# Single-residue edits to a minibinder against a pyridoxamine 5'-phosphate oxidase-like protein

The target was a pyridoxamine 5'-phosphate oxidase-like protein from Georgenia.

Target sequence: MRADQLEELSRDECLRLLREGAVGWVAFPDDDGGAALVPVNYVLHRDELVVTTAYGSKLAAAAQDRVMSFGIGEFDVRARSGWSVVVHGSSRLVGDDLVNPDLPPIDSWAVRGSGVRIAIELGRVSGRRVSADSPAGDSEI

Starting binder sequence: SVEEEVRRAIEELLAATGDPEAVVEFMLDGLRYLMEERGIPVEEAAEALTRIFDEVAEARRRR

The predicted pose of the binder on its target:
């Protein structure tokens, strides 16, 4: 299964990593009792995740003050290393007028034109770093 | 096959939990596995994980 080192990241490290990414997943409770999962584009803006998606109507309906879970990660296959960040926070619908109009475009690979954005508060933020290195080498690299 | 492995793992996940945080963590772990152990490019792995998740979740709803 997993043979790599797994380290917990601080909140500040997680926030720095979130600024570097652009794509992740959002999961939220499905009305049928299970979980739904939607890929999203995002930016970190004023301590919130602002997300959009081509798959948006179910996500938009769910974002009425419900808690959502967002995840992003980047992994380097050759180095067998990478990181992941999970955010668990309250969500709300956000219009263009409610968010600074200087907000950068989010939809690098999503269908544009939805007009619907969702903000997820940075309630609980956790992150992990995965390394295939020996533990003895972590401090010297 | 890789798709069969992923489908079985997602079926086990959804039978064990409905917790969205656990789902996100599973998807990130799955992404790492597909890239590191199966050599699948990150974009292809992410699409496959999402598609199979949707298929399993839909099948569970129809029951």
């Amino acid at each position: 299964m997993r043979a790599d080192q797994l380290e917990e990241l601080s909140r500040d490290e997680c926030l720095r990593l979130l600024r570097e990414g652009a794509v992740g997943w959002v999961a939220f409770p499905d009305d049928d009792g299970g979980a739904a999962l939607v890929p999203v584009n995002y930016v970190l803006h004023r301590d919130e995740l602002v997300v959009t998606t081509a798959y948006g109507s179910k996500l938009a309906a769910a974002a009425q003050d419900r808690v959502m879970s967002f995840g992003i990660g980047e992994f380097d296959v050759r180095a067998r290393s990478g990181w992941s960040v999970v955010v668990h926070g309250s969500s709300r619908l956000v219009g263009d007028d409610l968010v600074n109009p200087d907000l950068p475009p989010i939809d690098s690979w999503a269908v544009r034109g939805s007009g619907v954005r969702i903000a997820i508060e940075l309630g609980r933020v956790s992150g992990r770093r995965v390394s295939a290195d020996s533990p003895a080498g972590d401090s010297e690299i | 096959s890789v798709e069969e492995e992923v489908r079985r793992a997602i079926e086990e996940l959804l039978a064990a939990t409905g917790d969205p945080e656990a789902v996100v963590e599973f998807m990130l772990d799955g992404l790492r596995y597909l890239m590191e152990e199966r050599g699948i490019p990150v974009e292809e792995a992410a699409e496959a994980l999402t598609r199979i998740f949707d298929e399993v979740a839909e099948a569970r709803r129809r029951r």

All complex structures were predicted, and each edit's effect on binding was assessed from the computed interface rather than measured.

Round 1. The starting design, as the first parent, received V to R at position 24, in helix 2. The valine packed against target strand residues A27, S69 and V86. The edit was predicted to be damaging and was discarded. No reliable binding arrangement emerged, probably because a long, charged side chain fitted poorly into this compact, largely nonpolar site.

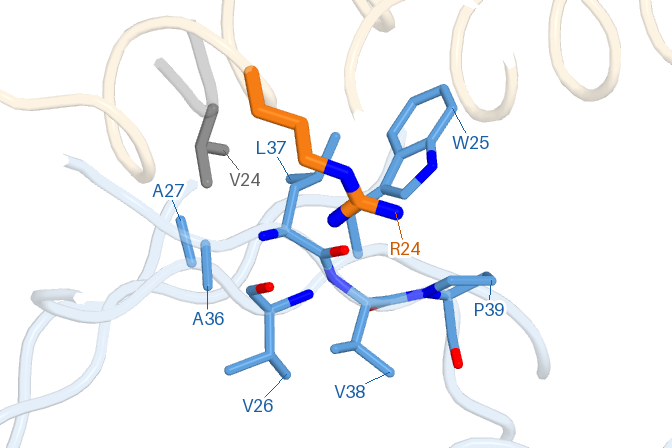
V to R at position 24 is overlaid on the parent's pose, with the old side chain gray, the new one orange and target residues, including W25, A27 and L37, blue. Dashes in these pictures mark polar contacts in a single prediction; the discussion ignores those that don't recur across predictions.

Round 2. The edit was P to E at position 20, where the proline of helix 2 rested on target A27, F28 and P29. The prediction was damaging, and proline was kept. The variant could not be placed with confidence. Flexible, charged glutamate was presumably a poor substitute for a rigid nonpolar ring against this strand.

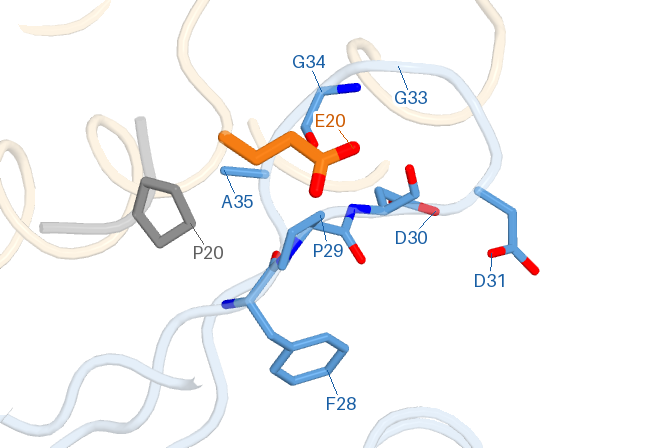
P to E at position 20 is overlaid on the parent's pose near target F28, P29 and D30.

Round 3. In helix 3, F to W at position 53 enlarged a ring that lay against target A35, A36 and L37. Tryptophan was predicted to be damaging, so the parent stood. The resulting complex was uncertain, and the bulkier indole may have exceeded the room available along the strand.

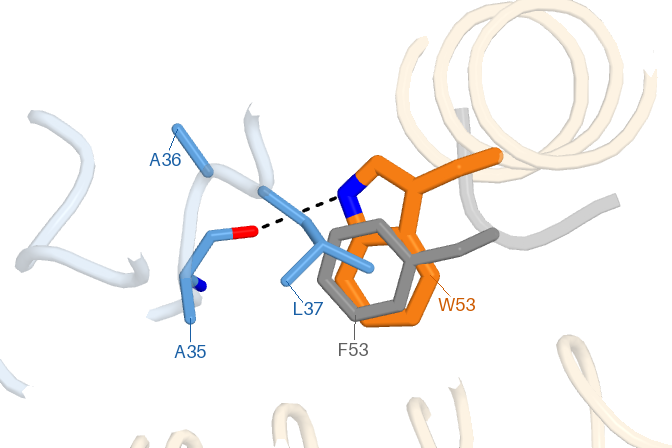
F to W at position 53 is shown with target A35, A36 and L37.

Round 4. D to N at position 54 neutralized a helix 3 residue that only grazed target L37. This edit was predicted to be strongly advantageous, and the variant became the parent. Asparagine made the same marginal contact, so the contacts did not explain the gain. One possibility was that removing a negative charge eased the approach to the target's acidic stretch from D30 to D32.

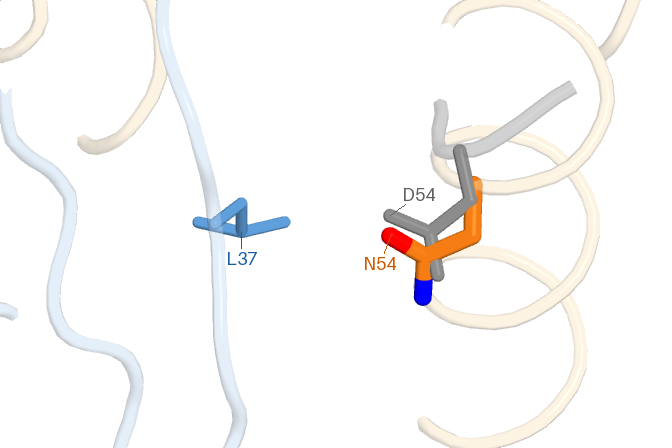
D to N at position 54 is shown beside target L37.

Round 5. R to V at position 32 altered a helix 2 residue that, in the new parent, formed a salt bridge with target D4 and lay against target F75 and V130. The predicted effect was severely damaging, and arginine stayed. No dependable pose was found. Valine could not form the salt bridge and probably lacked the reach to preserve the packing.

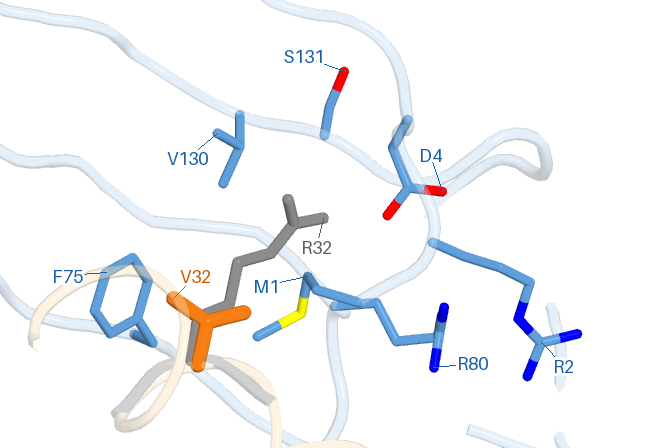
R to V at position 32 is overlaid on the parent's pose near target D4, F75 and V130.

Round 6. L to I at position 28 moved the branch point of a helix 2 side chain that contacted target W25, G71 and I72. Isoleucine was predicted to be advantageous and was carried forward with N54. It kept target G71 and I72 and exchanged W25 for F75 and S84, while binder V24 gained a contact with target F70. Since size and nonpolar character were conserved, the benefit probably came from a better shape for the strand surface around target G71.

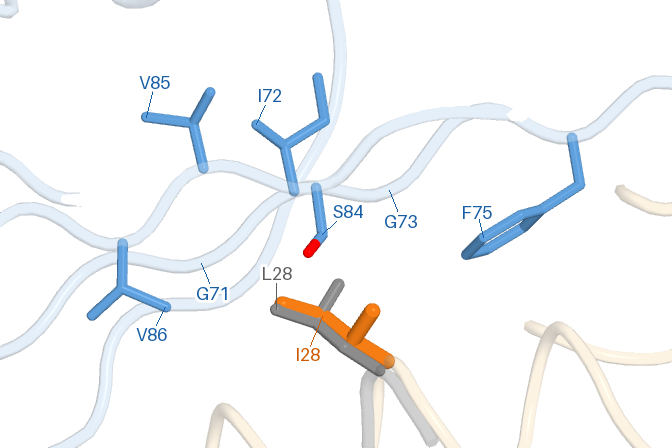
L to I at position 28 is shown with target G71, I72, F75 and S84.

Round 7. R to F at position 32 put an aromatic ring in place of the arginine that paired with target D4 and touched target F75 and V130. The edit was rejected, having been predicted to be highly damaging. The binder's placement became uncertain. Although phenylalanine might have packed against target F75, nonpolar bulk apparently could not replace arginine's charge and flexible reach.

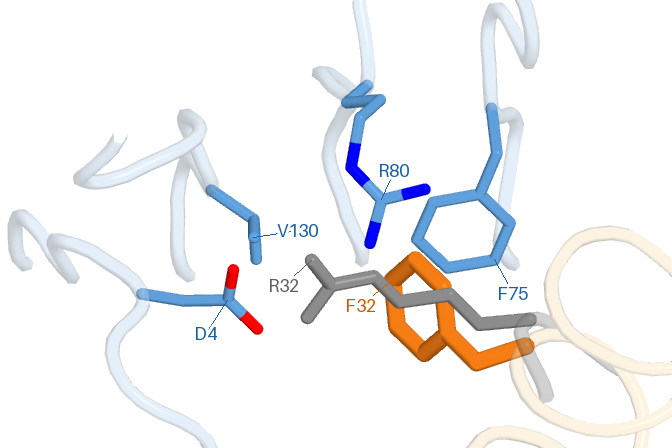
R to F at position 32 is overlaid on the parent's pose near target D4, F75, R80 and V130.

Round 8. Y to F at position 33 removed the hydroxyl from a helix 2 residue that had no consistent contact with the target. This was predicted to be strongly damaging, leaving the parent unchanged. The variant lacked a well-defined pose, for reasons the contacts did not reveal. The hydroxyl may have supported the binder's own structure.

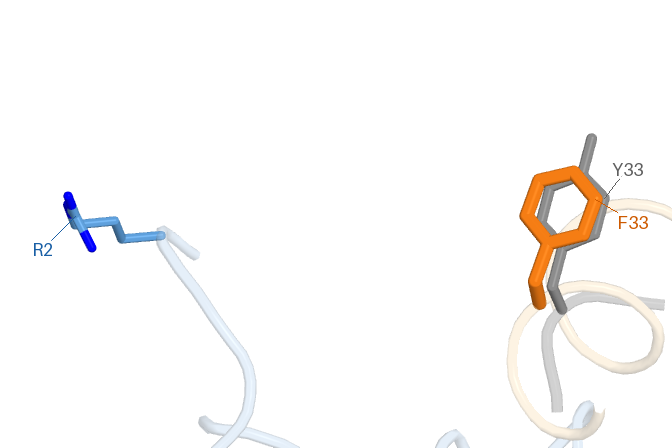
Y to F at position 33 is shown with target R2.

Round 9. R to K at position 32 kept the positive charge of the residue that bridged to target D4 and leaned on target F75 and V130. Lysine too was predicted to be severely damaging and was dropped. Its contacts could not be assigned reliably. Together with valine and phenylalanine, it suggested that the site needed arginine's particular length and flat, hydrogen-bonding guanidinium group, with charge alone being insufficient.

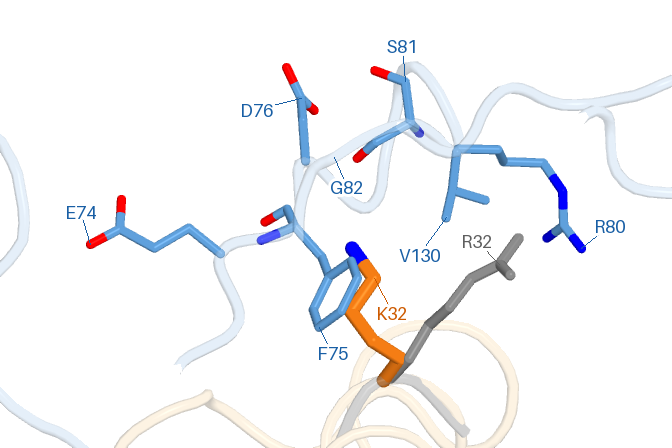
R to K at position 32 is overlaid on the parent's pose near target E74, F75, D76 and V130.

Round 10. In helix 3, E to Q at position 43 neutralized a glutamate that packed against target W109. A strongly damaging effect was predicted, and the parent was retained. Glutamine made no persistent target contact, and binder V24 lost its contact with target F70. Because the two side chains were similar in size, the charge may have helped to position this part of the helix.

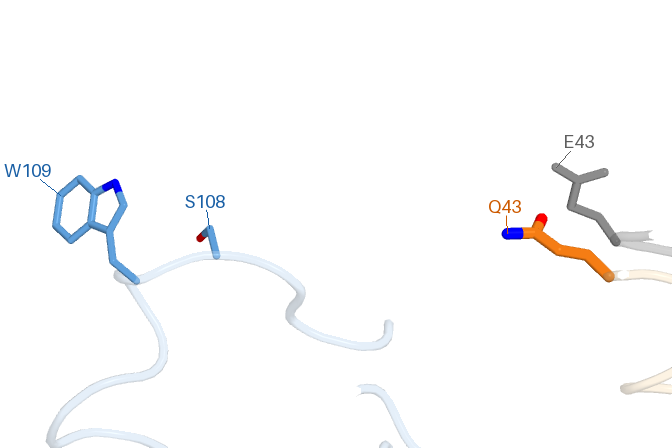
E to Q at position 43 is shown with target S108 and W109.

Round 11. The edit was E to Q at position 21, in helix 2. The glutamate formed a salt bridge with target R124, made a backbone hydrogen bond with target S69 and touched target V86. Glutamine was predicted to be highly damaging and was not adopted. No trustworthy complex resulted. An amide could still form hydrogen bonds, which made the loss of the charge pair the likelier cause.

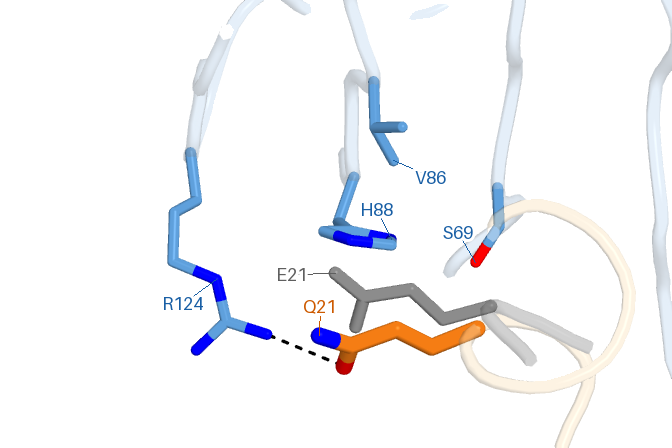
E to Q at position 21 is shown with target S69, V86, H88 and R124.

Round 12. Y to Q at position 33 substituted a flexible amide for the tyrosine, which had no stable partner on the target. The prediction was severely damaging, so tyrosine remained. The binding geometry was unresolved, and the contacts again offered no explanation. A polar group without the ring appeared to be insufficient, as the ring without its hydroxyl had been.

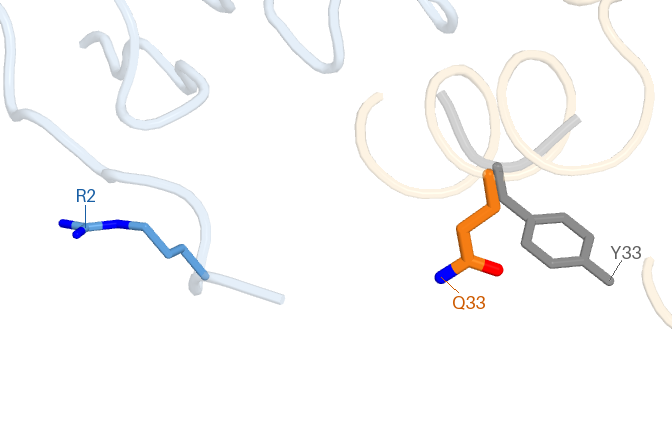
Y to Q at position 33 is shown with target R2.

Round 13. Y to H at position 33 placed a smaller polar ring at the same site, outside the parent's regular target contacts. Histidine was predicted to be strongly damaging and was set aside. It also yielded no credible pose. The three replacements together suggested an indirect role that required the whole phenol group, perhaps within the binder's fold.

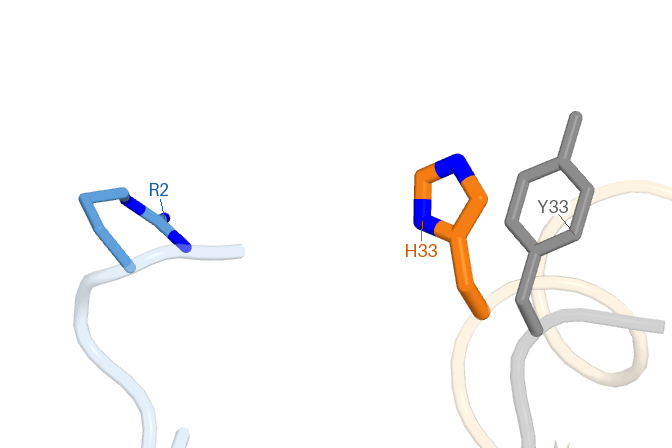
Y to H at position 33 is shown with target R2.

Round 14. G to E at position 18 added a side chain to the loop before helix 2, where glycine brushed target G33, G34 and A35. The edit was predicted to be very damaging, and glycine was kept. The variant had no clear position on the target. The loop may have required glycine's backbone freedom, or the acidic target residues preceding G33 may have repelled the glutamate.

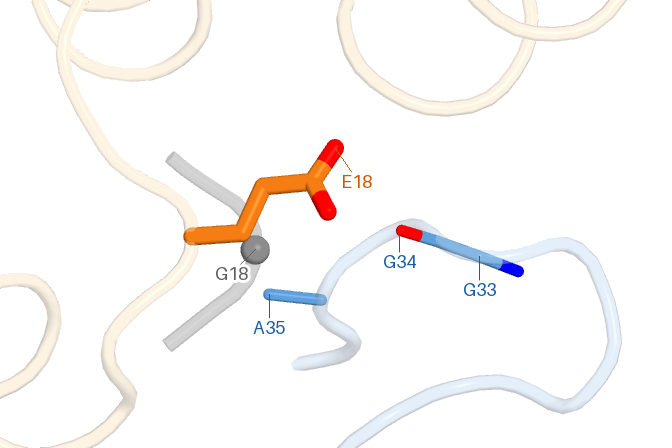
G to E at position 18 is shown with target G33, G34 and A35.

Round 15. E to M at position 25 introduced a nonpolar side chain in helix 2, where glutamate lightly touched target V86. With methionine predicted to be severely damaging, the parent stood. The modelled complex was unreliable, which so slight a contact did not account for. Glutamate may have contributed through longer-range attraction to target R124 and R128.

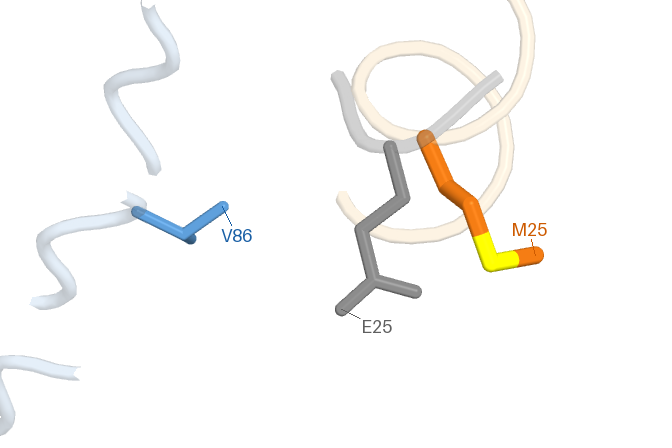
E to M at position 25 is overlaid on the parent's pose beside target V86.

Round 16. I to F at position 28 enlarged the residue seated against target G71, I72, F75 and S84. The ring was predicted to be highly damaging, and isoleucine was retained. No convincing arrangement was obtained. Target G71 had no side chain and probably let the helix approach closely, leaving room for leucine or isoleucine but not for a rigid aromatic group.

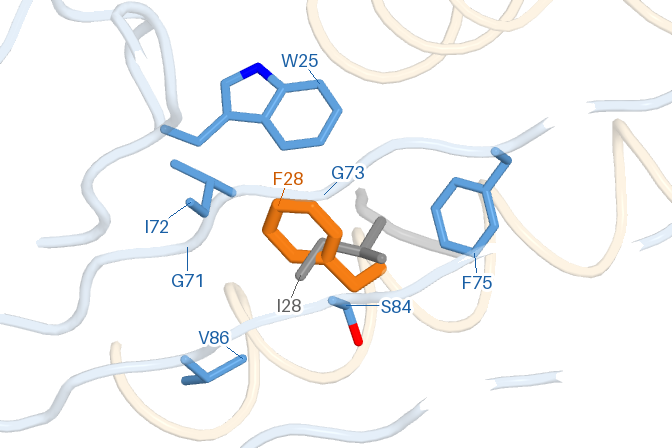
I to F at position 28 is shown with target W25, G71, I72, F75 and S84.

Round 17. F to L at position 53 replaced the ring lying along target A35, A36 and L37 with a smaller aliphatic group. The computed outcome was strongly damaging, and the edit was discarded. Its pose remained in doubt. As both a larger and a smaller nonpolar residue had fared worse, the site seemed to favor phenylalanine's size and flat shape.

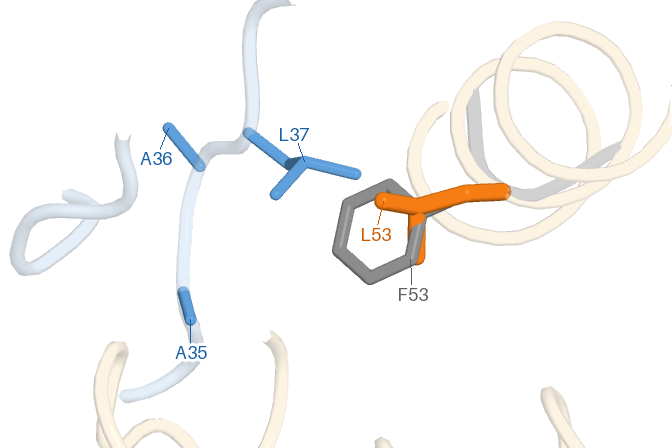
F to L at position 53 is overlaid on the parent's pose near target A35, A36 and L37.

Round 18. L to I at position 31 changed the branching of a helix 2 residue that packed against target W25. It was predicted to be severely damaging, so leucine stayed. The new contacts were too uncertain to describe. Branching nearer the backbone may have spoiled the fit to the tryptophan or crowded the binder's core. The contrast with position 28 indicated that the value of this exchange depended on local shape.

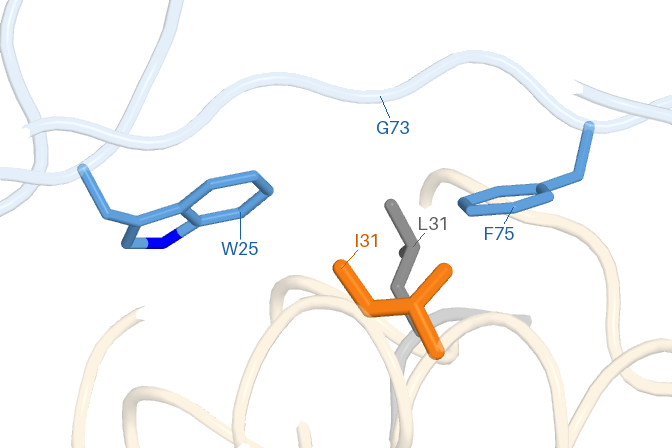
L to I at position 31 is shown with target W25, G73 and F75.

Round 19. A to F at position 46 added an aromatic ring to helix 3, where alanine contacted only target W109. The edit was predicted to be advantageous and was kept. Phenylalanine retained target W109 and also reached V23, G24, W25, P39 and A110, although the binder's own V23 lost its contacts with target A27 and L37. The ring probably filled a nonpolar hollow between the two target tryptophans, outweighing that loss.

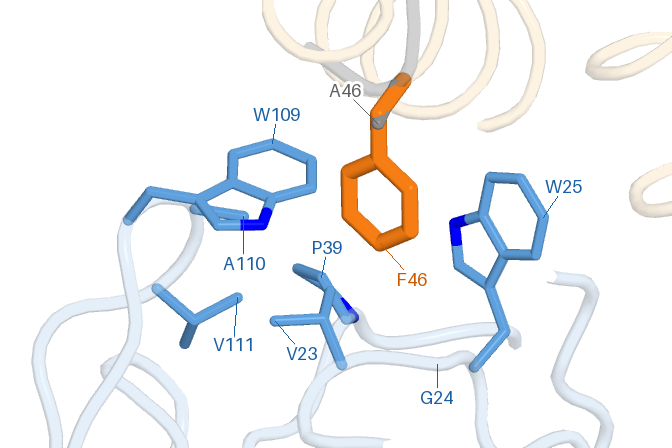
A to F at position 46 is shown with target V23, G24, W25, P39, W109 and A110.

The best design combined D to N at position 54, L to I at position 28 and A to F at position 46. Its interface was modelled with confidence, and the three edits together were predicted to be strongly advantageous relative to the start.

Final binder sequence: SVEEEVRRAIEELLAATGDPEAVVEFMIDGLRYLMEERGIPVEEAFEALTRIFNEVAEARRRR

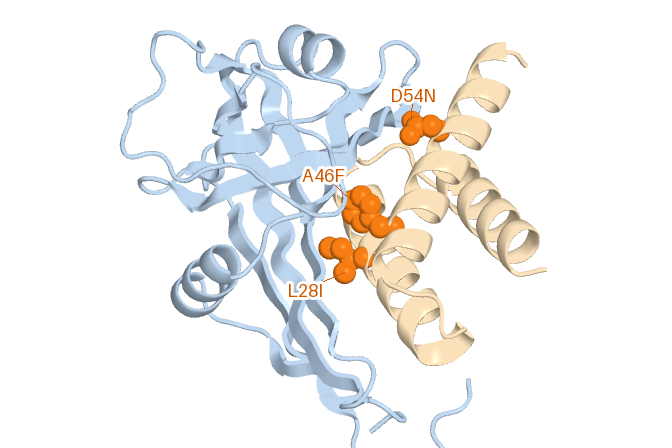
The whole final complex is shown with the target pale blue, the binder pale orange and the side chains that differ from the start as orange spheres.

Overall, the predictions favored two binder helices presenting closely fitted nonpolar side chains to the target's strands. Helix 2 was best served by a rigid proline at position 20, a compact valine at 24, isoleucine at 28 over target G71, and leucine at 31. In helix 3, phenylalanine was preferred at position 46, between target W25 and W109, and at 53, against target L37. Binder M27, L49 and T50 also engaged target W25, the last through a hydrogen bond, but were never varied.

Around this core, the predictions favored specific charge pairs: binder E21 with target R124, and binder R32 with target D4. Salt bridges from binder D29, E37 and R61 to target R128, R80 and D30, respectively, were present but untested. Neutral asparagine was preferred to aspartate at position 54, whereas glutamate was best retained at 21, 25 and 43. The predictions argued against charged residues at 20 and 24, oversized rings at 28 and 53, and replacing R32 even with lysine. They also favored keeping binder G18 and Y33, where little direct contact with the target did not mean that an edit would be tolerated.